Scientist: The target is a ubiquitin-like domain-containing protein from Pentapetalae, possibly just one domain of it: MSQSSRPNSPDDQTAMYIRVKRNKITYFVTCVPSETILQIKEKLQELIDQPVNDQRLILMPNREVLDDSKSLADQKVENDAVVALTLRKDDNEFEDVNITRPTDYSPSPDGGSNW

The starting binder is a nanobody: QVQLVESGGGLVQAGGSLRLSCAASGFTFGILEMHWYRQAPGKEREWVAAIYVEADSTHYADSVKGRFTISRDNAKNTVYLQMNSLKPEDTAVYYCNVEARAAPGIEASYWGQGTQVTVSA

Folding the sequences together gives this model.
Amino acid sequence: MSQSSRPNSPDDQTAMYIRVKRNKITYFVTCVPSETILQIKEKLQELIDQPVNDQRLILMPNREVLDDSKSLADQKVENDAVVALTLRKDDNEFEDVNITRPTDYSPSPDGGSNW
Amino acid sequence: QVQLVESGGGLVQAGGSLRLSCAASGFTFGILEMHWYRQAPGKEREWVAAIYVEADSTHYADSVKGRFTISRDNAKNTVYLQMNSLKPEDTAVYYCNVEARAAPGIEASYWGQGTQVTVSA
Repeated sequence: MSQSSRPNSPDDQTAMYIRVKRNKITYFVTCVPSETILQIKEKLQELIDQPVNDQRLILMPNREVLDDSKSLADQKVENDAVVALTLRKDDNEFEDVNITRPTDYSPSPDGGSNW
Repeated sequence: QVQLVESGGGLVQAGGSLRLSCAASGFTFGILEMHWYRQAPGKEREWVAAIYVEADSTHYADSVKGRFTISRDNAKNTVYLQMNSLKPEDTAVYYCNVEARAAPGIEASYWGQGTQVTVSA
């Protein structure tokens, strides 16, 4: 059952979560640092009925597009990270990031970011 | 498709009352928590009240205790905020927030568009 009493190991498989945000919805996706972005997209596919290839995940605030083949740890995605989700449109382009907030939607300096 | 629609906001004189509604639809799995938040211009969003569904309990921010009552209608998936003894300080956009299971291993937080409440002296 319980296996480890060392929660602070650098390679710890301690459960974490990321905040996957699109529009006015935040999904709290439970994961571990060793999971790949592809695995995260597979969880999201089941939820939002969008194929993995139609999903793009972007680490915020730096707007780094996350690589499917790399783990969360490899790409410095930490617990409670904000990850924007954009979907592929009809013209084979992805939509723009749209994390709907009253004041923090744009790169304006006025924003809090707790959605 | 999940939707939250707030209504019931408006202009009211100090000492008056308003009742906000948030109609929640499209939830396939269980709703866990229902909240009201508010945000006044230039201020951070602040929590106002909550219903915890499994505990069947309600909770309030100190600034609204005794004046506001959160409730829900089991049959309609609607949450209400009855606001009495309103003060100019209660002026804000009020947002409905629902936390629910979206899928196995995934919880989600959903926000409405907001409804304006303005309390005049």

Where does it sit?

Colleague: Its CDR3 runs along a target strand. Binder Glu107, Ser109 and framework Trp111 make backbone hydrogen bonds with target Phe28, Thr26 and Lys24, respectively. Binder Ile106 packs against target Tyr27 and the helix residue Leu47. Numbering is sequential along each chain, with no antibody scheme. Every structure we discuss, and every gain, loss or tie, is a computational estimate rather than a measurement.

Scientist: The first variant pairs S57T in CDR2 with E99Y in CDR3. Neither original residue holds a steady contact with the target. Any binding benefit?

Colleague: Yes, a large predicted benefit, so this becomes the working design. The pose shifts and Tyr99 packs against target Phe28 and Ser113, though binder Ser109 loses its packing on Phe28. Thr57 makes no lasting contact. Covering an aromatic target residue plausibly helps, but the mutations arrive together.

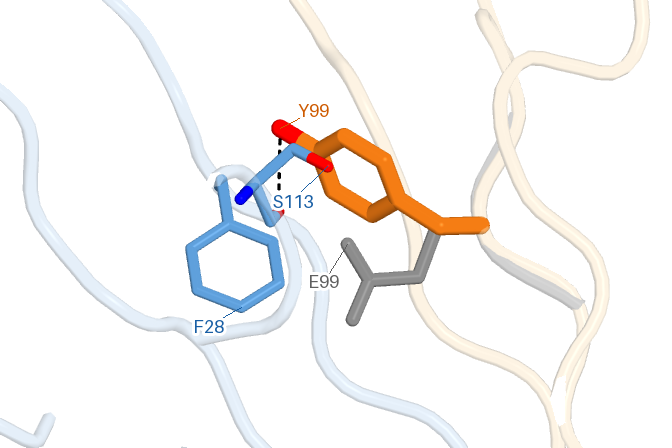
E99Y with target Phe28 and Ser113; in close-ups, the old side chain is gray, the new one orange and target residues blue. Here and below, any dashes link polar atoms that lie close in one sampled model; only those that persist from model to model count as bonds in the text.

Scientist: Next come T57S and E107A. Thr57 has no steady partner, and Glu107 bonds to target Phe28 through its backbone. Upgrade or downgrade?

Colleague: A large predicted downgrade, with no reliable pose. Alanine could make the same backbone bond, so the contacts don't explain it.

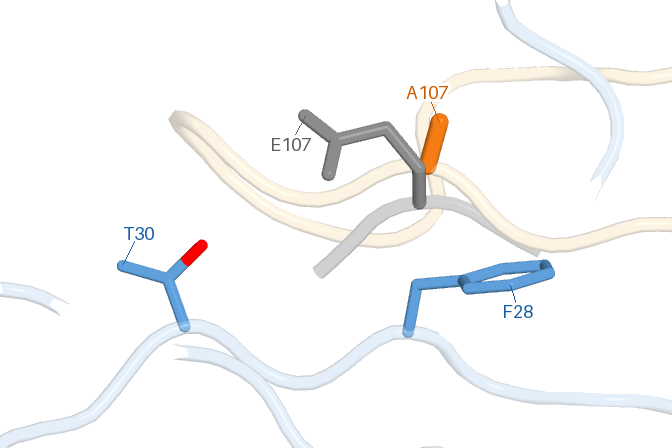
E107A with target Phe28 and Thr30.

Scientist: CDR2's Tyr52 hydrogen-bonds to target Ser108, and binder Ser109 pairs with the backbone of target Thr26. Would you expect Y52W with S109D to help engagement?

Colleague: No, it should hinder it badly. In a shifted pose, Asp109 keeps the backbone bond, packs on target Thr26 and Phe28, and forms a salt bridge with target Arg6. Trp52, however, finds no stable contact. The new charge pair may not make up for that loss.

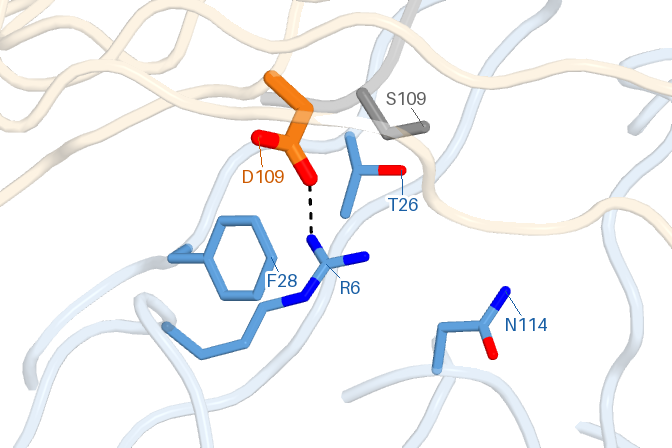
S109D with target Arg6, Thr26, Phe28 and Asn114.

Scientist: Ile106 nestles among target Tyr27, Val29, Lys43 and Leu47, and binder Ala108 rests on Tyr27. What is the net effect of I106V with A108L?

Colleague: A large predicted loss, and the binder can't be placed with confidence. Valine may underfill the hydrophobic patch, while leucine may crowd target Tyr27.

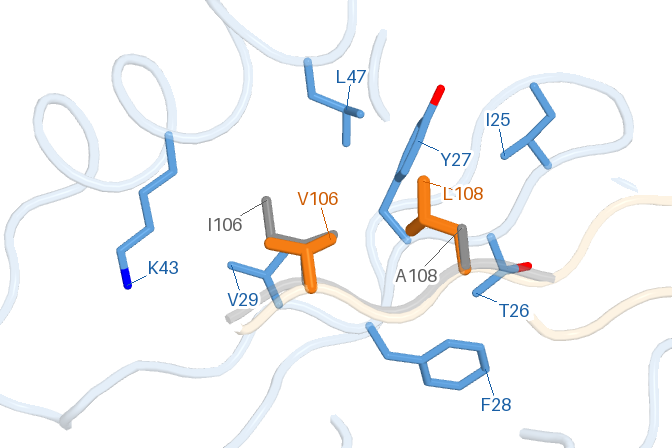
I106V and A108L with target Tyr27, Val29, Lys43 and Leu47.

Scientist: Any benefit from Y52I with A102F? Tyr52 has its bond to target Ser108, and CDR3's Ala102 touches target Leu47.

Colleague: None. The pair is a serious predicted liability and yields no trustworthy pose. Isoleucine gives up the ring and hydroxyl, and phenylalanine may be too large beside the target helix.

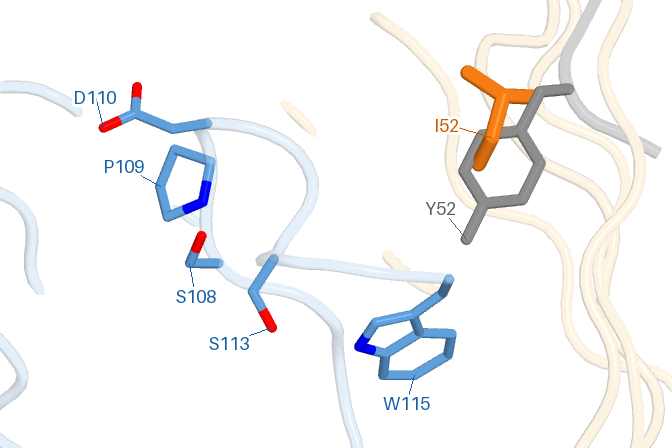
Y52I with target Ser108, Pro109 and Asp110.

Scientist: Now Y99K with S109A. Tyr99 lies against target Phe28 and Ser113, and Ser109 has its backbone bond to target Thr26. Upgrade or downgrade?

Colleague: A predicted upgrade, and both mutations enter the working design. The pose adjusts, Lys99 packs on target Phe28 and Asn114, and Ala109 preserves the backbone bond. Lysine's long hydrocarbon stem can cover a ring more flexibly than tyrosine, and the serine hydroxyl looks dispensable. Either could account for the gain.

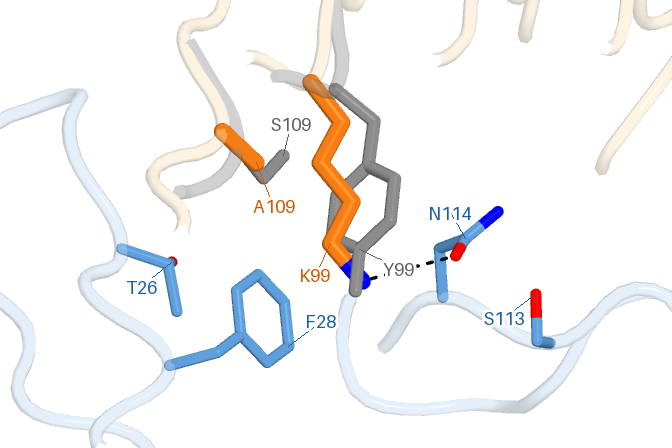
Y99K and S109A with target Thr26, Phe28, Ser113 and Asn114.

Scientist: Tyr52 now touches target Gly112, while Glu107 still pairs with target Phe28. Should Y52F with E107A help the binder engage?

Colleague: Yes, it should help greatly, and this becomes the working design. With the pose shifted, Phe52 packs along Pro109, Asp110 and Gly111 in the target's C-terminal tail. Ala107 keeps the backbone bond and adds packing on target Trp115. Binder Glu33 also gains a hydrogen bond to target Ser113, and binder Trp47 a backbone-mediated one to target Ser106. Removing a hydroxyl and a charge may let the tail settle against the nanobody. E107A was in a losing pair earlier, so its context seems to matter.

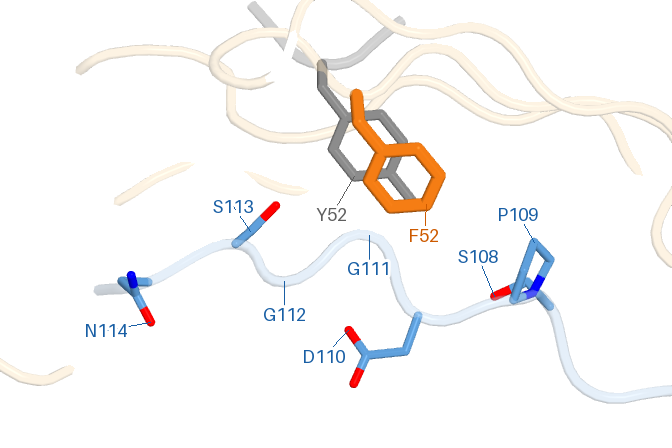
Y52F with the target stretch from Ser108 to Asn114.

Scientist: What is the net effect of F52Y with K99Y? Phe52 has those tail contacts, and Lys99 now packs on target Phe28 and Trp115.

Colleague: A steep predicted loss, with no dependable pose. Both tyrosines belonged to earlier working designs, but the present arrangement of the tail may not accommodate an extra hydroxyl at 52 or a ring at 99.

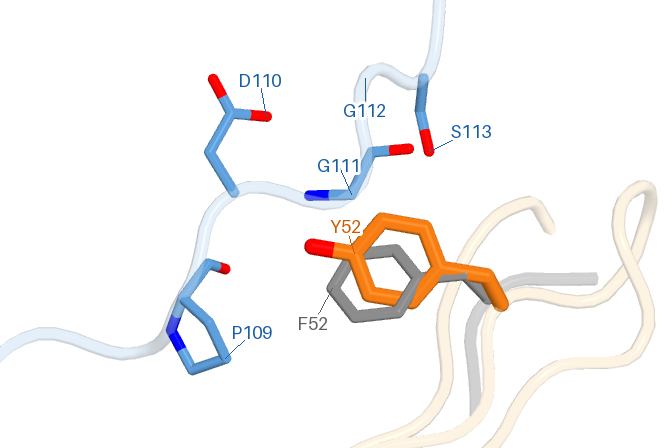
F52Y with the target stretch from Pro109 to Ser113.

Scientist: Any benefit from I106P with A108I? Ile106 still fills the patch around target Val29 and Leu47, and Ala108 meets target Tyr27.

Colleague: None; it's a major predicted liability, and the placement is uncertain. Proline could distort the CDR3 strand, and branched isoleucine may not fit where alanine does.

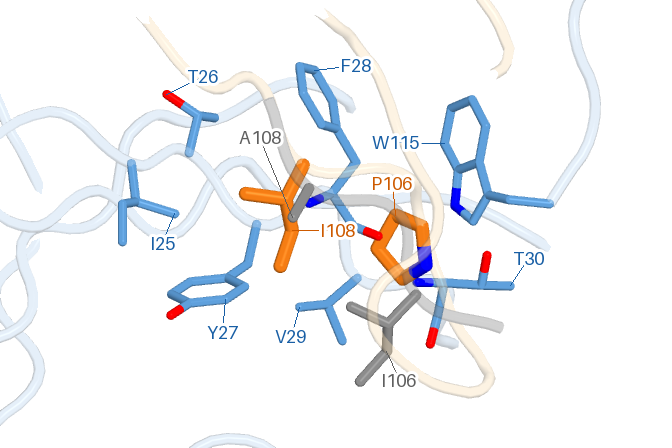
I106P and A108I with target Tyr27, Phe28 and Val29.

Scientist: Take F52M with I106K. Phe52 lies along target Pro109 to Gly111, and Ile106 sits in its patch. Upgrade or downgrade?

Colleague: A severe predicted downgrade, without a credible pose. Lysine would bring positive charge into a largely nonpolar site beside target Lys43, and methionine lacks the flat face that probably supports the tail.

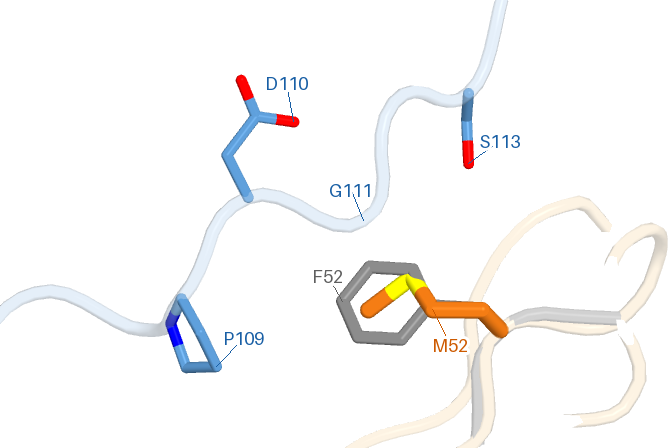
F52M with target Pro109, Asp110, Gly111 and Ser113.

Scientist: Lys99 touches target Phe28 and Trp115. Ala109 bonds to target Thr26 and now also packs on Phe28. Would you expect K99Y with A109S to help?

Colleague: No, it should hinder engagement sharply, and no convincing pose emerges. This undoes an earlier gain, supporting the lysine and alanine as a pair without separating their contributions.

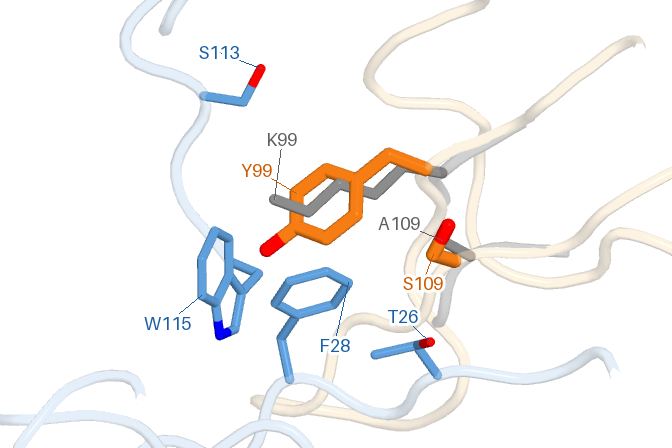
K99Y and A109S with target Thr26, Phe28, Ser113 and Trp115.

Scientist: Lys99 and Ala107 both contact target Phe28 and Trp115. What is the net effect of K99L with A107K?

Colleague: A heavy predicted loss. Leu99 keeps target Phe28 but loses Trp115, while Lys107 retains the backbone bond and packs on both rings. The pose moves, and binder Glu33 and Trp47 lose their hydrogen bonds to the tail. Moving the long side chain from 99 to 107 may dislodge that segment.

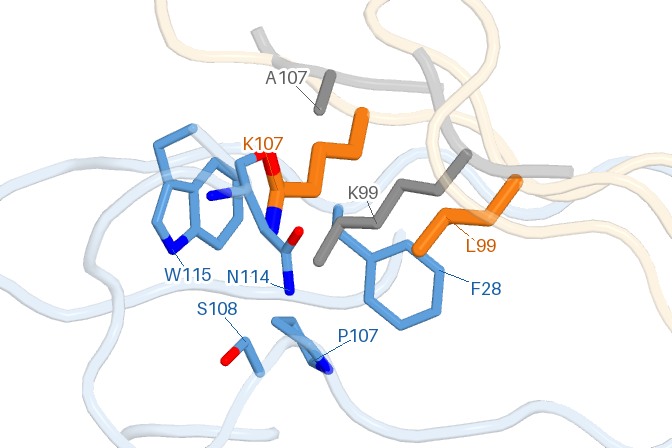
K99L and A107K with target Phe28, Asn114 and Trp115.

Scientist: Any benefit from L32Q with I106V? CDR1's Leu32 only grazes target Ser113 to Trp115, and Ile106 has its usual patch.

Colleague: None; it's a large predicted liability. Gln32 has no lasting contact, and Val106 keeps target Tyr27, Val29 and Leu47 but no longer reaches Lys43. The pose shifts, and the same tail bonds disappear. Valine may be too short, though the polar glutamine could contribute too.

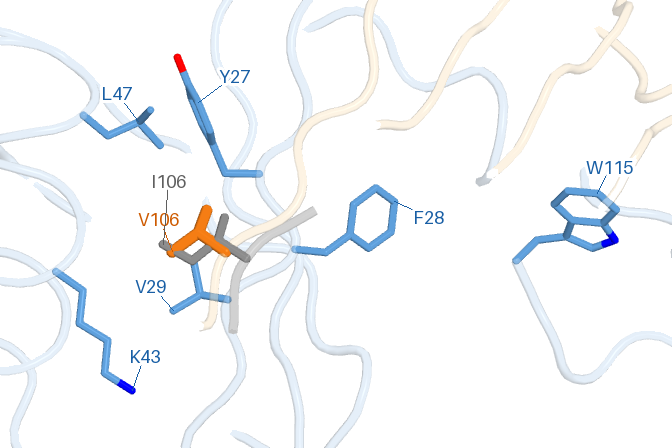
I106V with target Tyr27, Val29, Lys43 and Leu47.

Scientist: What about I106V with E33R? Besides Ile106's patch, that involves CDR1's Glu33, which packs on and hydrogen-bonds to target Ser113. Upgrade or downgrade?

Colleague: A large predicted downgrade. Val106 again misses target Lys43, and Arg33 merely brushes target Asn114 and Trp115. Binder Trp47 and Arg101 lose their bonds to the tail, and binder Phe52 loses target Gly111. Replacing a hydrogen-bond acceptor with a long, positive donor probably loosens the tail.

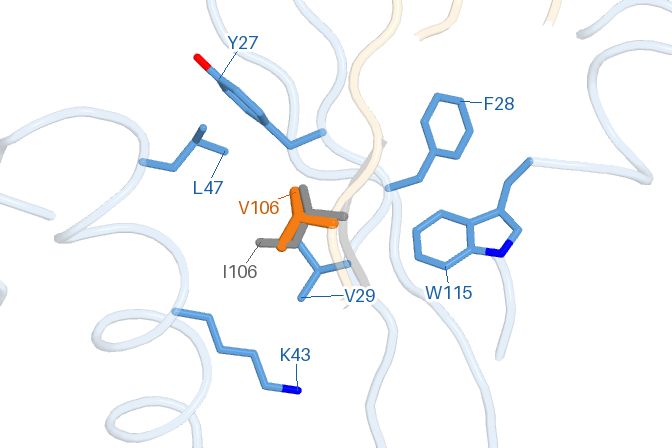
I106V with target Tyr27, Phe28, Val29, Lys43 and Leu47.

Scientist: Should E33Q with A107F help engagement? Glu33 holds target Ser113, and Ala107 contacts target Phe28 and Trp115.

Colleague: No, it should hinder it considerably. Gln33 bonds to the backbone of target Ser113, and Phe107 keeps alanine's contacts. But binder Trp47 loses its bond to target Ser106, and binder Phe52 loses target Asp110 and Gly111. The added bulk or the lost charge may unsettle the tail beyond the mutated sites.

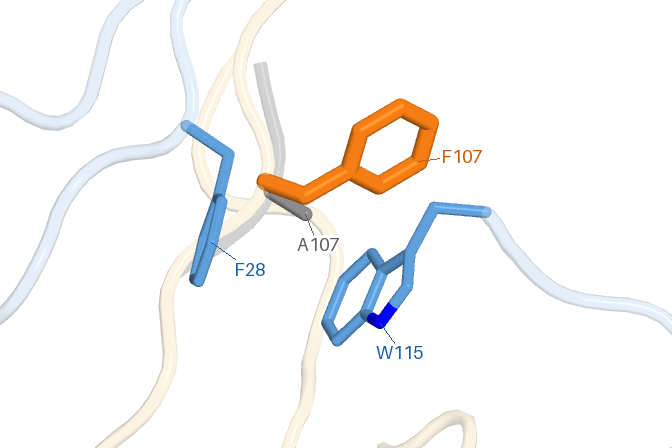
A107F with target Phe28 and Trp115.

Scientist: CDR2's His59 just skims target Pro109, and Ala108 rests on target Tyr27. What is the net effect of H59Y with A108P?

Colleague: A large predicted loss. The binder adopts a different pose, with Tyr59 on target Phe28 and Pro108 out of steady contact. Proline may disrupt the strand pairing, so the tyrosine's contact probably reflects a rearranged complex.

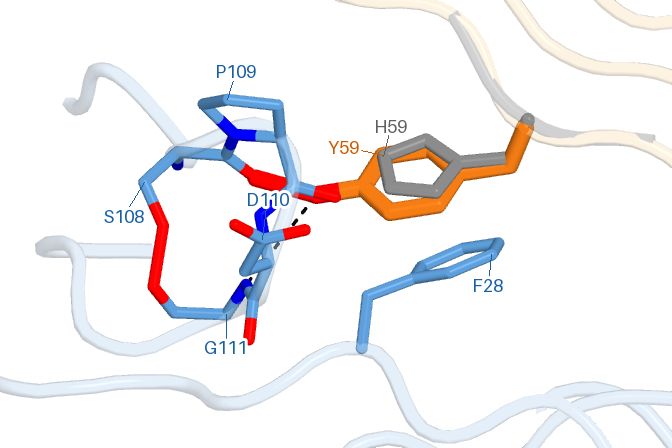
H59Y with target Phe28 and Ser108 to Gly111.

Scientist: Any benefit from R101N with I106W? CDR3's Arg101 bonds to the backbone of target Asn114, and Ile106 occupies the patch by target Leu47.

Colleague: None. It's a severe predicted liability, leaving the pose unresolved. Asparagine may be too short to reach the tail, and tryptophan too big for the patch.

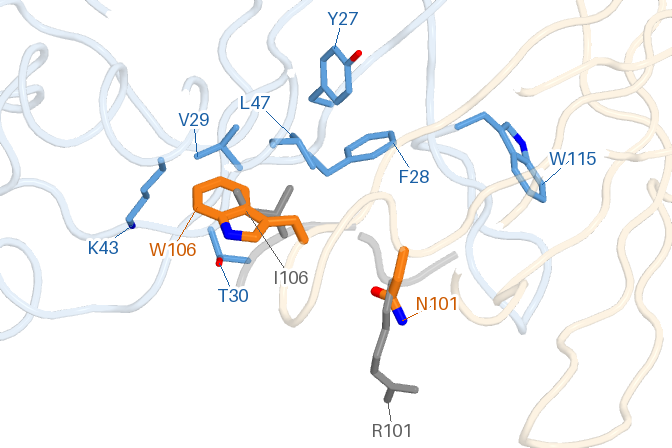
R101N and I106W with target Tyr27, Val29, Leu47 and Trp115.

Scientist: Consider F52L with A109E. Phe52 supports target Pro109 to Gly111, and Ala109 contacts target Thr26 and Phe28. Upgrade or downgrade?

Colleague: A predicted downgrade, though a more moderate one. Glu109 keeps alanine's contacts and adds a hydrogen bond to target Ser106. Leu52 has no steady hold on the tail, and binder Trp47 stops packing on target Ser108. The new bond apparently can't replace the aromatic packing.

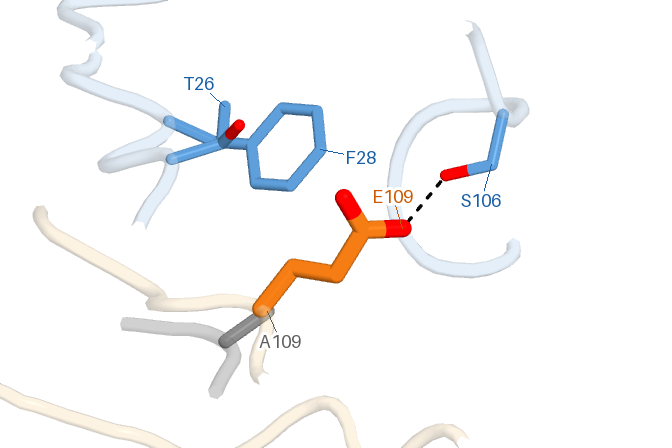
A109E with target Thr26, Phe28 and Ser106.

Scientist: Would you expect A107S with A109L to help? These alanines pair with the target strand, and pack on target Trp115 and Phe28, respectively.

Colleague: No, it should hinder engagement substantially. Both backbone bonds survive, and Leu109 keeps target Phe28 while reaching Asp104, but Ser107 loses target Trp115. The pose shifts, separating binder Glu33 from target Ser113 and binder Trp47 from target Ser108. Strand pairing alone seems insufficient when the tail fits less well.

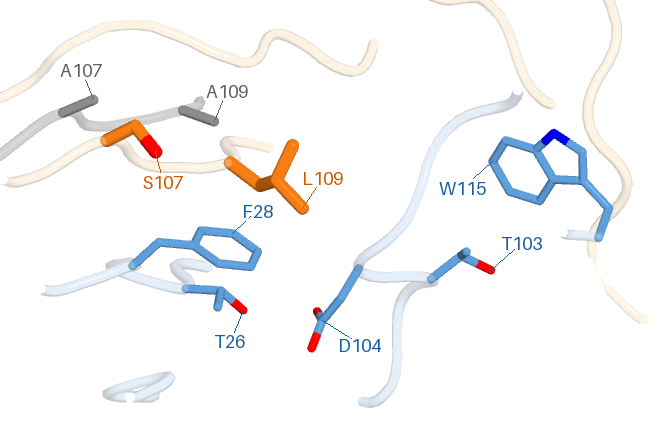
A107S and A109L with target Thr26, Phe28, Asp104 and Trp115.

Scientist: Which design comes out best overall?

Colleague: The one carrying Y52F, S57T, E99K, E107A and S109A. It is predicted to bind far better than the start, with a confidently modelled interface.

Its sequence is: QVQLVESGGGLVQAGGSLRLSCAASGFTFGILEMHWYRQAPGKEREWVAAIFVEADTTHYADSVKGRFTISRDNAKNTVYLQMNSLKPEDTAVYYCNVKARAAPGIAAAYWGQGTQVTVSA

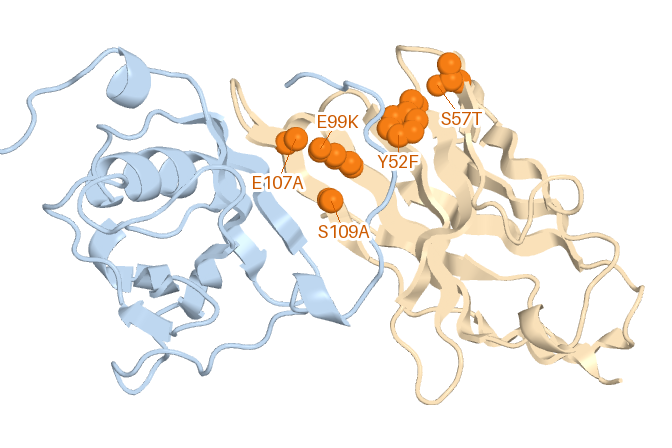
The final complex, with the target pale blue, the binder pale orange and side chains that differ from the start as orange spheres.

Scientist: So what does this target want from a binder?

Colleague: The predictions favor a binder that holds both the strand and the tail. Along the strand, binder positions 105, 107, 109 and 111 make backbone bonds with target Thr30, Phe28, Thr26 and Lys24. Isoleucine suits binder 106, in the patch between strand and helix, and small nonpolar alanines suit 102, 107, 108 and 109.

For the tail, they favor phenylalanine at binder 52, glutamate at 33, arginine at 101, and lysine at 99 against target Phe28 and Trp115. The binder's framework contributes too: Tyr37 and Arg45 pack on target Tyr105, and Trp47 on target Ser108 and Pro109.

Since mutations came in pairs, these preferences are inferences. The predictions argue against proline in the CDR3 strand, bulk at the alanine positions, a smaller, larger or charged residue at 106, losing the ring at 52, and any new contact that costs the binder its hold on the tail.